# Side-chain substitutions in a minibinder against a DUF2867 protein

The target is a DUF2867 domain-containing protein from Paracoccaceae.

Target sequence: MCPTDPEFRLFSLLSGDLTYSPLLLTQIPLKAARRLGWAARNVFVTIKDAQKIAHHPMHGMDAVRGLALPMVIRRGDYYQSGQRGTDLQVEVVLHEAGNPRRAYFLVLARNREDTGIFIRTFFFNAELSRSKMKGATRILSQSTTNYFK

Starting binder sequence: MSRREKRRLIRRLLRLVRIARRQLTRTVAEDIRENGPNLSPIVRHLIRAYIRLVRYTIRVIRA

Predicted complex (target, then binder):
């Protein structure tokens, strides 16, 4: 892991190192962007996002657990609530080892200009995830594949 | 890189290694408790990332 590695930069941000913000972390899957009608695919992490993720232990997160974020973006199942306020947002869920009690929940928000995607919420809590997913429509299913091998 | 810059980098890397080691130890224990002795793919990815951090730290020390 070298200083230009996005995962190194992400871990540094989550651990309180302020050098790498905003961080271009990864892209959402092309299929997800197409189904959402988004031109933007690049996901960025700001210092504020990293601080929120790392400072909410009630959400089951720490800096190491936060390193799951790129995998959640690339491999997670994508949903939309269908509410007007969420048409610029998408919810992403990834279960750890298919375990219904262990889930990452991510909310991504596209900017109005359709040039970038940002983190609104990221946590590791299956019960809270289910509560926030009530009424959501599935946009993309990826969790039934063996991407984790 | 200056000698002072190298020492600062080493201190940052050792801090990150300590944080990662402590948190990863807890994460692995949780994974075993919840998912059994076969580590989940996400946790295996986290272990690989930790190993890369340690290897880079050693390279910087030896340079």
């Amino acid at each position: 892991m070298c200083p230009t590695d996005p995962e190194f930069r992400l871990f540094s941000l989550l651990s309180g190192d302020l050098t790498y913000s905003p961080l271009l972390l990864t892209q959402i899957p092309l299929k997800a962007a197409r189904r959402l009608g988004w031109a933007a695919r690049n996901v960025f992490v700001t210092i504020k996002d990293a601080q929120k993720i790392a400072h909410h232990p009630m959400h089951g997160m720490d800096a190491v657990r936060g390193l799951a974020l790129p995998m959640v973006i690339r491999r997670g199942d994508y949903y939309q609530s269908g509410q007007r306020g969420t048409d610029l947002q998408v919810e992403v869920v990834l279960h750890e080892a298919g375990n219904p009690r262990r889930a990452y929940f991510l909310v991504l928000a596209r900017n109005r200009e359709d040039t970038g995607i940002f983190i609104r919420t990221f946590f590791f809590n299956a019960e809270l995830s289910r509560s926030k997913m009530k009424g959501a429509t599935r946009i993309l299913s990826q969790s039934t594949t063996n991407y984790f091998k | 890189m200056s000698r002072r810059e190298k020492r600062r980098l080493i201190r940052r890397l050792l801090r990150l290694v300590r944080i990662a080691r402590r948190q990863l130890t807890r994460t692995v224990a949780e994974d075993i408790r919840e998912n059994g002795p076969n580590l989940s793919p996400i946790v295996r990815h986290l272990i690989r990332a930790y190993i890369r951090l340690v290897r880079y730290t050693i390279r910087v020390i030896r340079a």

All structures and binding outcomes here are computed predictions, with no affinity measurements behind them.

## L9F + L13A + V60L

In the starting binder, the first parent, L13 on helix 1 rests against target F8, while L9 and V60 make no lasting contact. The mutant ranks worse. F9 reaches target C2 and P3, but A13 loses F8, and binder H45 and R52 lose hydrogen bonds to the target. The new contacts apparently fail to offset these losses.

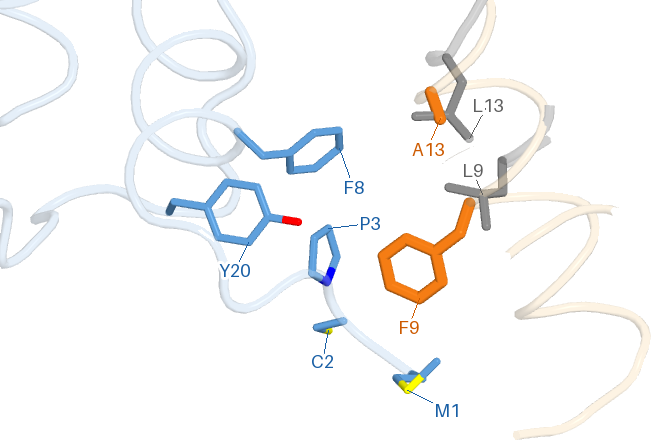
L9F and L13A near target C2, P3 and F8, with old side chains gray, new ones orange and target residues blue. Dashes in these pictures mark polar contacts in a single prediction; the text counts only contacts that most of the models share.

## R15Y + A49L + L53A

Binder R15 hydrogen-bonds to the backbone of target S15. On helix 2, A49 grazes target M1, E7 and L67, and L53 meets F8. Predicted binding is weaker. L49 gains contact with target E7, but Y15 loses the hydrogen bond and A53 scarcely reaches F8, so reduced hydrophobic cover may contribute.

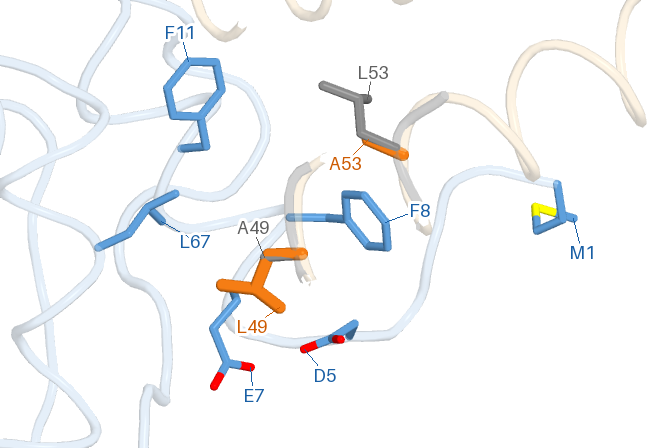
A49L and L53A near target E7, F8, F11 and L67.

## L16W + P41G + I42Q

Binder L16 lies against target F8 and F11, P41 against F148, and I42 against M71, L94 and Y104. These substitutions are expected to reduce affinity sharply. No reliable complex emerges, so explanations are tentative, but glutamine brings a polar amide to a largely hydrophobic patch.

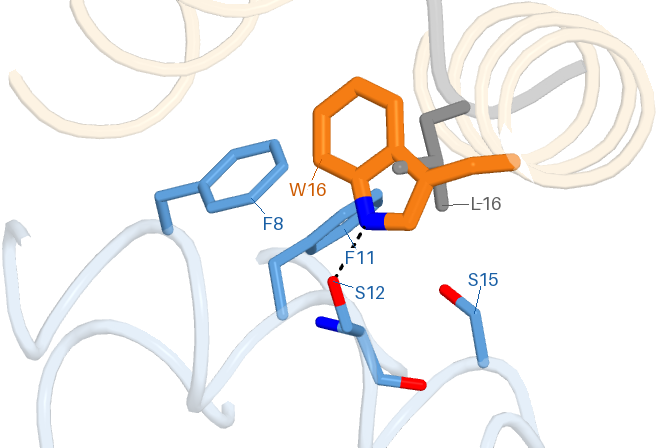
L16W beside target F8, F11, S12 and S15.

## T27I + H45R + L46F

Binder T27 brushes target D62, V64 and R65. H45 hydrogen-bonds to target E7 and touches M71, while L46 contacts V64 and L67. The mutant ranks worse, and its placement is uncertain. The larger side chains at 45 and 46 may crowd the target helix.

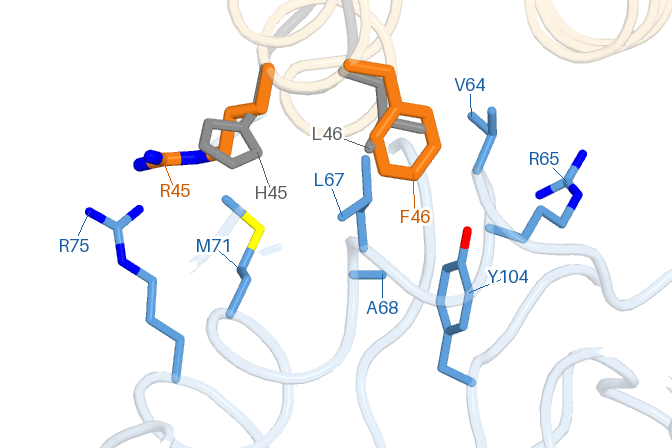
L46F and H45R near target V64, L67, A68 and M71.

## L16I + D31N + L46F

Binder L16 covers target F8 and F11, D31 sits near the like-charged E96, and L46 meets V64 and L67. Predicted binding is much weaker, with no dependable pose. Any relief of charge repulsion is presumably outweighed by the altered hydrophobic shapes.

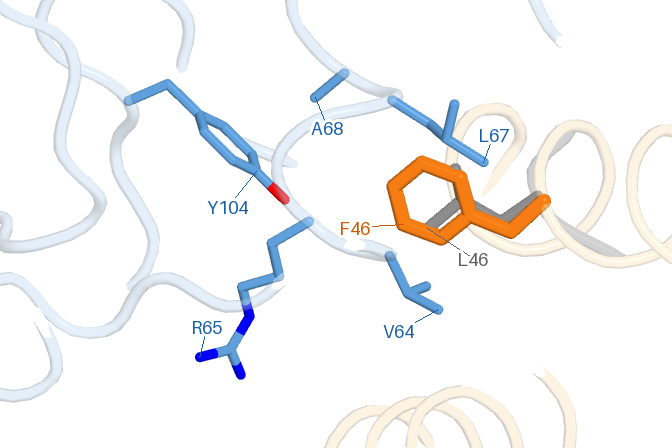
L46F near target V64, L67 and A68.

## I19L + N35M + I42M

Binder I19 touches target F11, N35 hydrogen-bonds to E96 and N99, and I42 sits on M71, L94 and Y104. The combination is predicted to impair binding severely, leaving the pose unresolved. Methionine cannot replace the amide's hydrogen bonds, and at 42 it may fit less well than a branched residue.

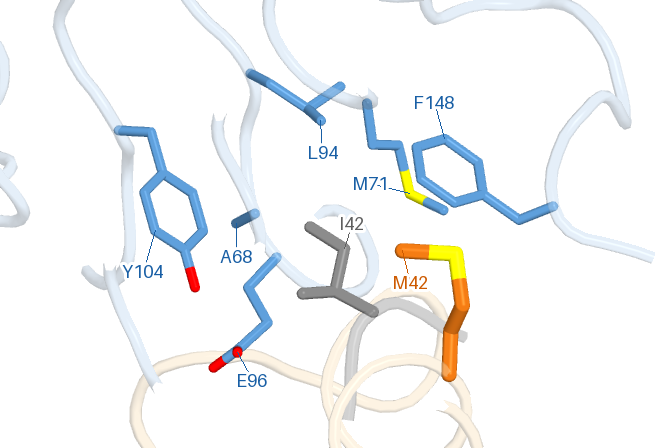
I42M, overlaid on the parent's pose, near target M71, L94 and Y104.

## R15H + R26G

Binder R15 bonds to the backbone of target S15, and R26 forms a salt bridge with D62. This mutant ranks far worse and cannot be placed confidently. Glycine removes the ion pair and may also loosen helix 1.

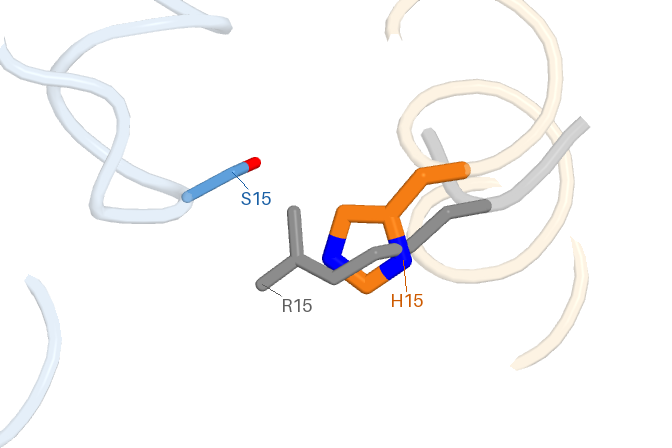
R15H beside target S15.

## L16F + R52H + L53I

Binder L16 contacts target F8 and F11, and L53 contacts F8. R52 pairs with target D5 and E7 and makes a backbone hydrogen bond to M1. The substitutions are predicted to improve binding, and this mutant becomes the parent.

F16 lies on target F11 and S15, I53 spans F8 and F11, and H52 touches D5 without the old salt bridges. Binder Y56 gains target F8, L46 gains A68, and H45 moves its hydrogen bond from E7 to the L67 backbone. Better seating of helix 2 may outweigh the lost polar bonds, which include that of binder R15, though no single substitution can be credited.

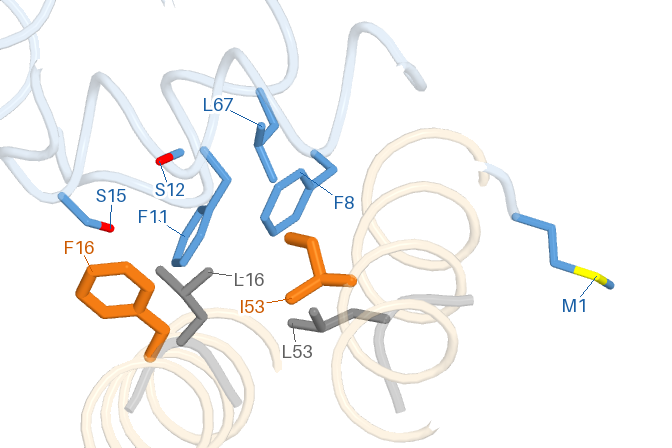
L16F and L53I near target F8, F11 and S15.

## R12M + N35H

Binder R12 forms a salt bridge with target D17, and N35 hydrogen-bonds to E96 and N99. Affinity is expected to fall. M12 makes no stable contact, H35 keeps the bond to target N99 but not to E96, and binder E34 loses its backbone bond to N99. These polar losses probably account for the decline.

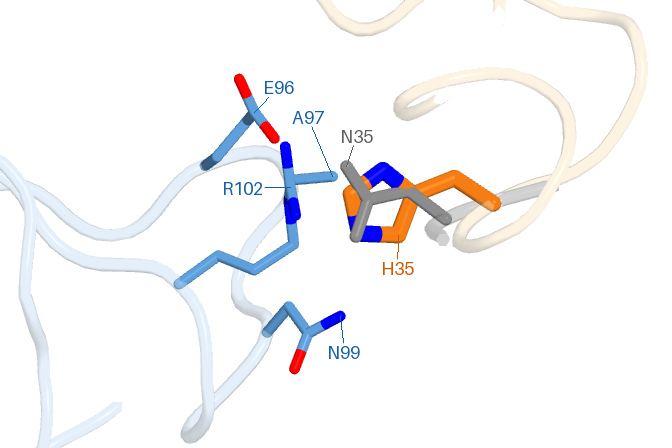
N35H near target E96, A97 and N99.

## R12K + E34L + R59K

Binder R12 pairs with target D17, while E34 pairs with R101 and lies against R102. R59 only skims the target's N-terminus. The mutant ranks much worse, without a trustworthy pose. Both lysines preserve charge, which makes loss of the acid at 34 a plausible cause.

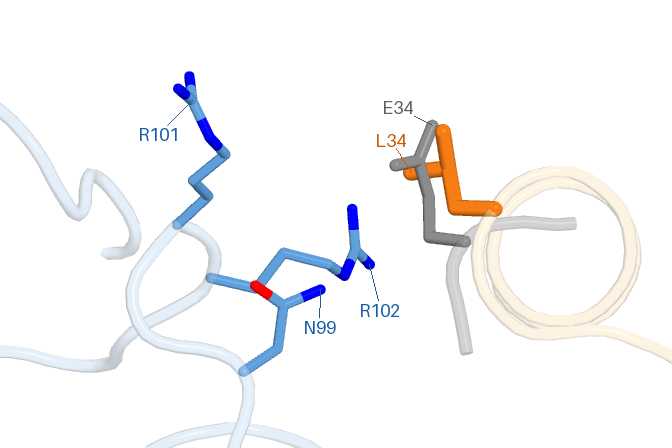
E34L near target N99, R101 and R102.

## F16Y + Q23K + L46V

Binder F16 touches target F11 and S15, Q23 hydrogen-bonds to the backbone of A63 and V64, and L46 covers V64, L67 and A68. Predicted binding weakens greatly, and no clear pose is found. Lysine may not reproduce the amide's bonds, and valine has less reach than leucine.

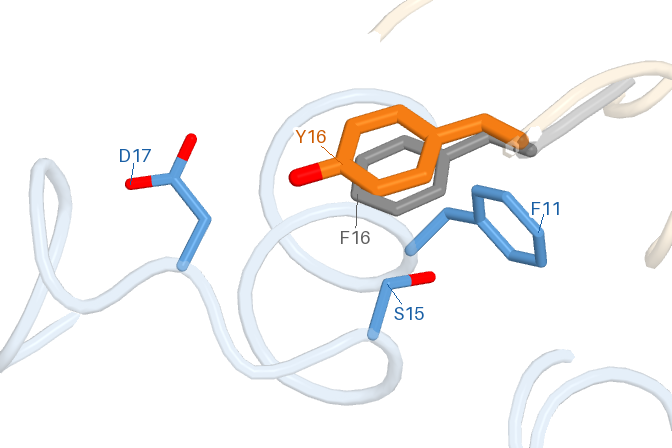
F16Y near target F11, S15 and D17.

## Q23I + H52A + R59M

Binder Q23 bonds to the target backbone at A63 and V64, H52 rests on D5, and R59 lies at the fringe of M1, C2 and P3. A large loss of affinity is expected, with the binder's position uncertain. The isoleucine side chain cannot hydrogen-bond, which may leave target backbone groups unsatisfied.

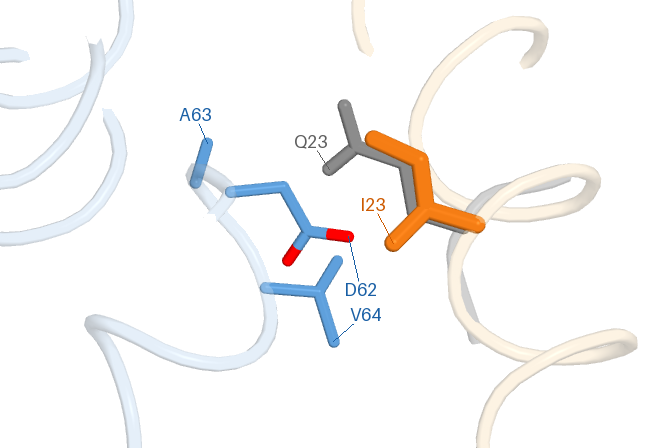
Q23I, overlaid on the parent's pose, near target D62, A63 and V64.

## E34K + P41N

Binder E34 forms a salt bridge with target R101 and a backbone bond to N99, while P41 now only grazes M71. The mutant ranks far worse. K34 still touches target R102 but loses both bonds, and N41 remains marginal. A positive charge beside the target's arginines is the likelier culprit, although removing proline could also matter.

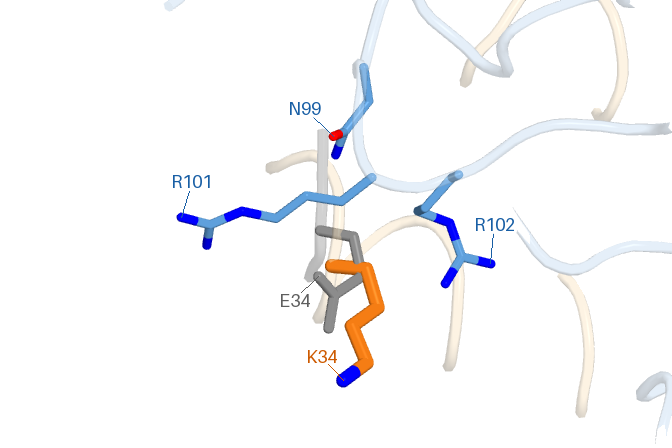
E34K near target N99, R101 and R102.

## Q23S + L46A

Binder Q23 and L46 both contact target V64, with Q23 bonding to its backbone and L46 extending to L67 and A68. The pair is predicted to impair binding heavily and yields no credible pose. Both replacements are probably too short to maintain these contacts.

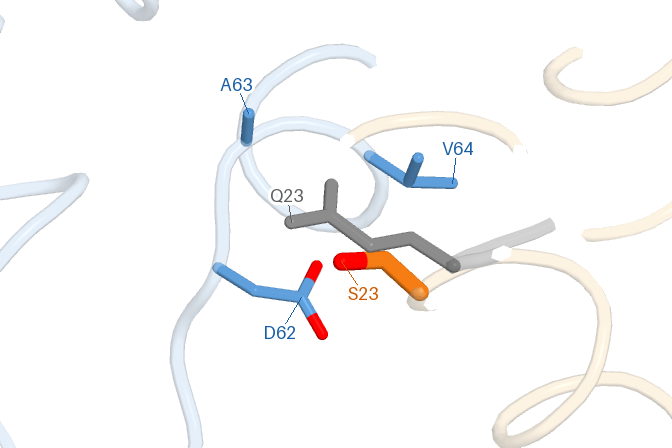
Q23S near target D62, A63 and V64.

## L46F + R59M

Binder L46 fits against target V64, L67 and A68, whereas R59 hardly meets the N-terminus. Predicted binding is far weaker, with no reliable placement. Every mutant carrying L46F has ranked worse, suggesting that the ring fits poorly, although it never appears alone.

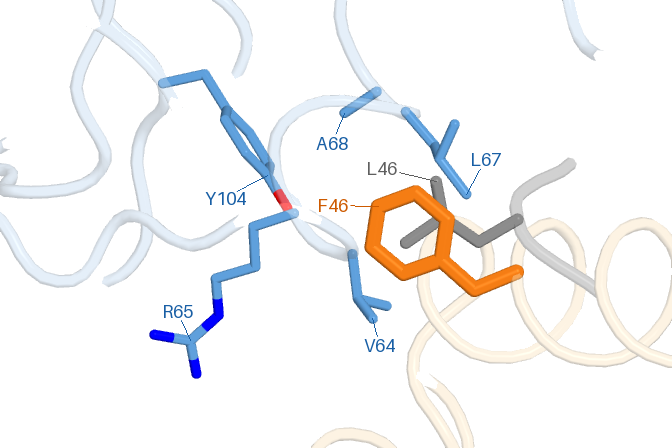
L46F near target V64, L67 and A68.

## R26K + E34K + A49P

Binder R26 pairs with target D62, E34 pairs with R101, and A49 touches E7. This mutant ranks much worse, and its pose is undetermined. Besides the charge reversal at 34, proline is likely to disrupt helix 2.

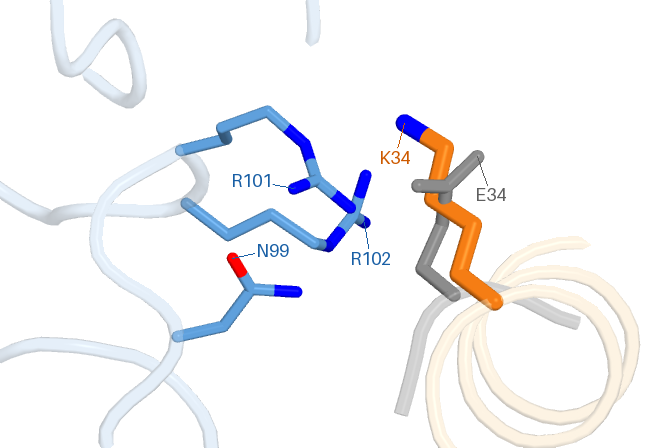
E34K, overlaid on the parent's pose, near target R101 and R102.

## I42V + A63Q

Binder I42 sits on target M71, L94 and Y104, and the binder's terminal A63 has no persistent contact. The substitutions are expected to enhance affinity, making this mutant the new parent. V42 keeps those partners and adds target E96, which binder V43 also reaches. Since Q63 stays clear of the target, closer seating of the smaller valine is a reasonable, unproven explanation.

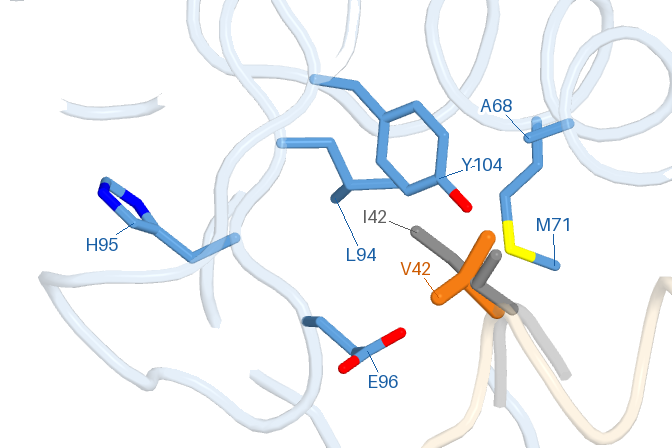
I42V near target M71, L94, E96 and Y104.

## L13A + F16L + V60L

Binder L13 contacts target F8, F16 lies on F11, S12 and S15, and V60 has no regular partner. Predicted binding is stronger, and all three substitutions are kept.

The restored L16 spans target F8, F11 and S12, A13 retains F8, and L60 stays off the interface. Binder L9 gains target F8 and I19 gains F11, although V43 loses E96 and L46 loses V64. Smaller side chains may let helix 1 settle closer. L13A and V60L ranked worse alongside L9F in the starting binder, so their effect may depend on context.

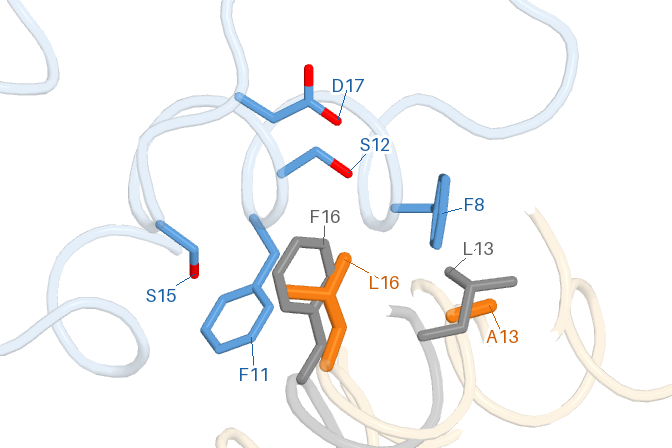
F16L and L13A near target F8, F11 and S12.

## What the target asks of a binder

The best design carries L13A + I42V + R52H + L53I + V60L + A63Q. It ranks far better than the start, with a confidently predicted interface.

Final binder sequence: MSRREKRRLIRRALRLVRIARRQLTRTVAEDIRENGPNLSPVVRHLIRAYIHIVRYTIRLIRQ

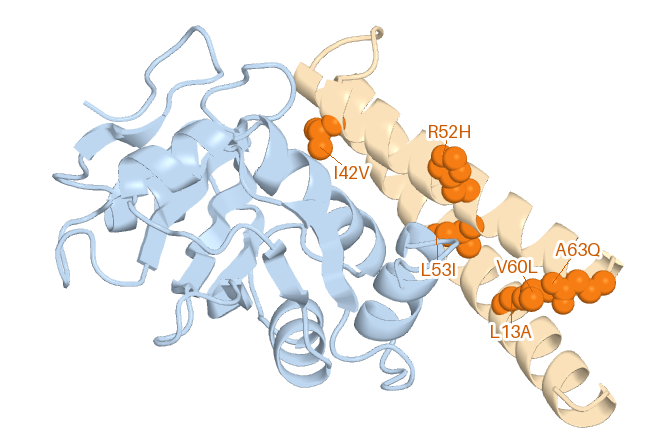
The final complex, with the target pale blue, the binder pale orange and side chains that differ from the start as orange spheres.

The predictions favor moderately sized hydrophobic side chains around target F8 and F11, chiefly binder L16, I19 and I53, supported by L9, A13, A20 and Y56. They also favor a compact, branched residue at binder position 42 against target M71, L94 and Y104, and leucine at 46 against L67 and A68.

Among polar contacts, they favor binder Q23 and H45 bonding to the target backbone, and N35 bonding to target E96 and N99. Charges are best matched, with binder R12 facing target D17, and E30 and E34 facing the target's R65, R101 and R102. The salt bridges of binder R52 appear dispensable.

The models argue against losing the acid at binder position 34, replacing Q23, enlarging or shrinking L46, and placing glycine or proline within a helix. Because substitutions always come in groups, each of these preferences remains an inference.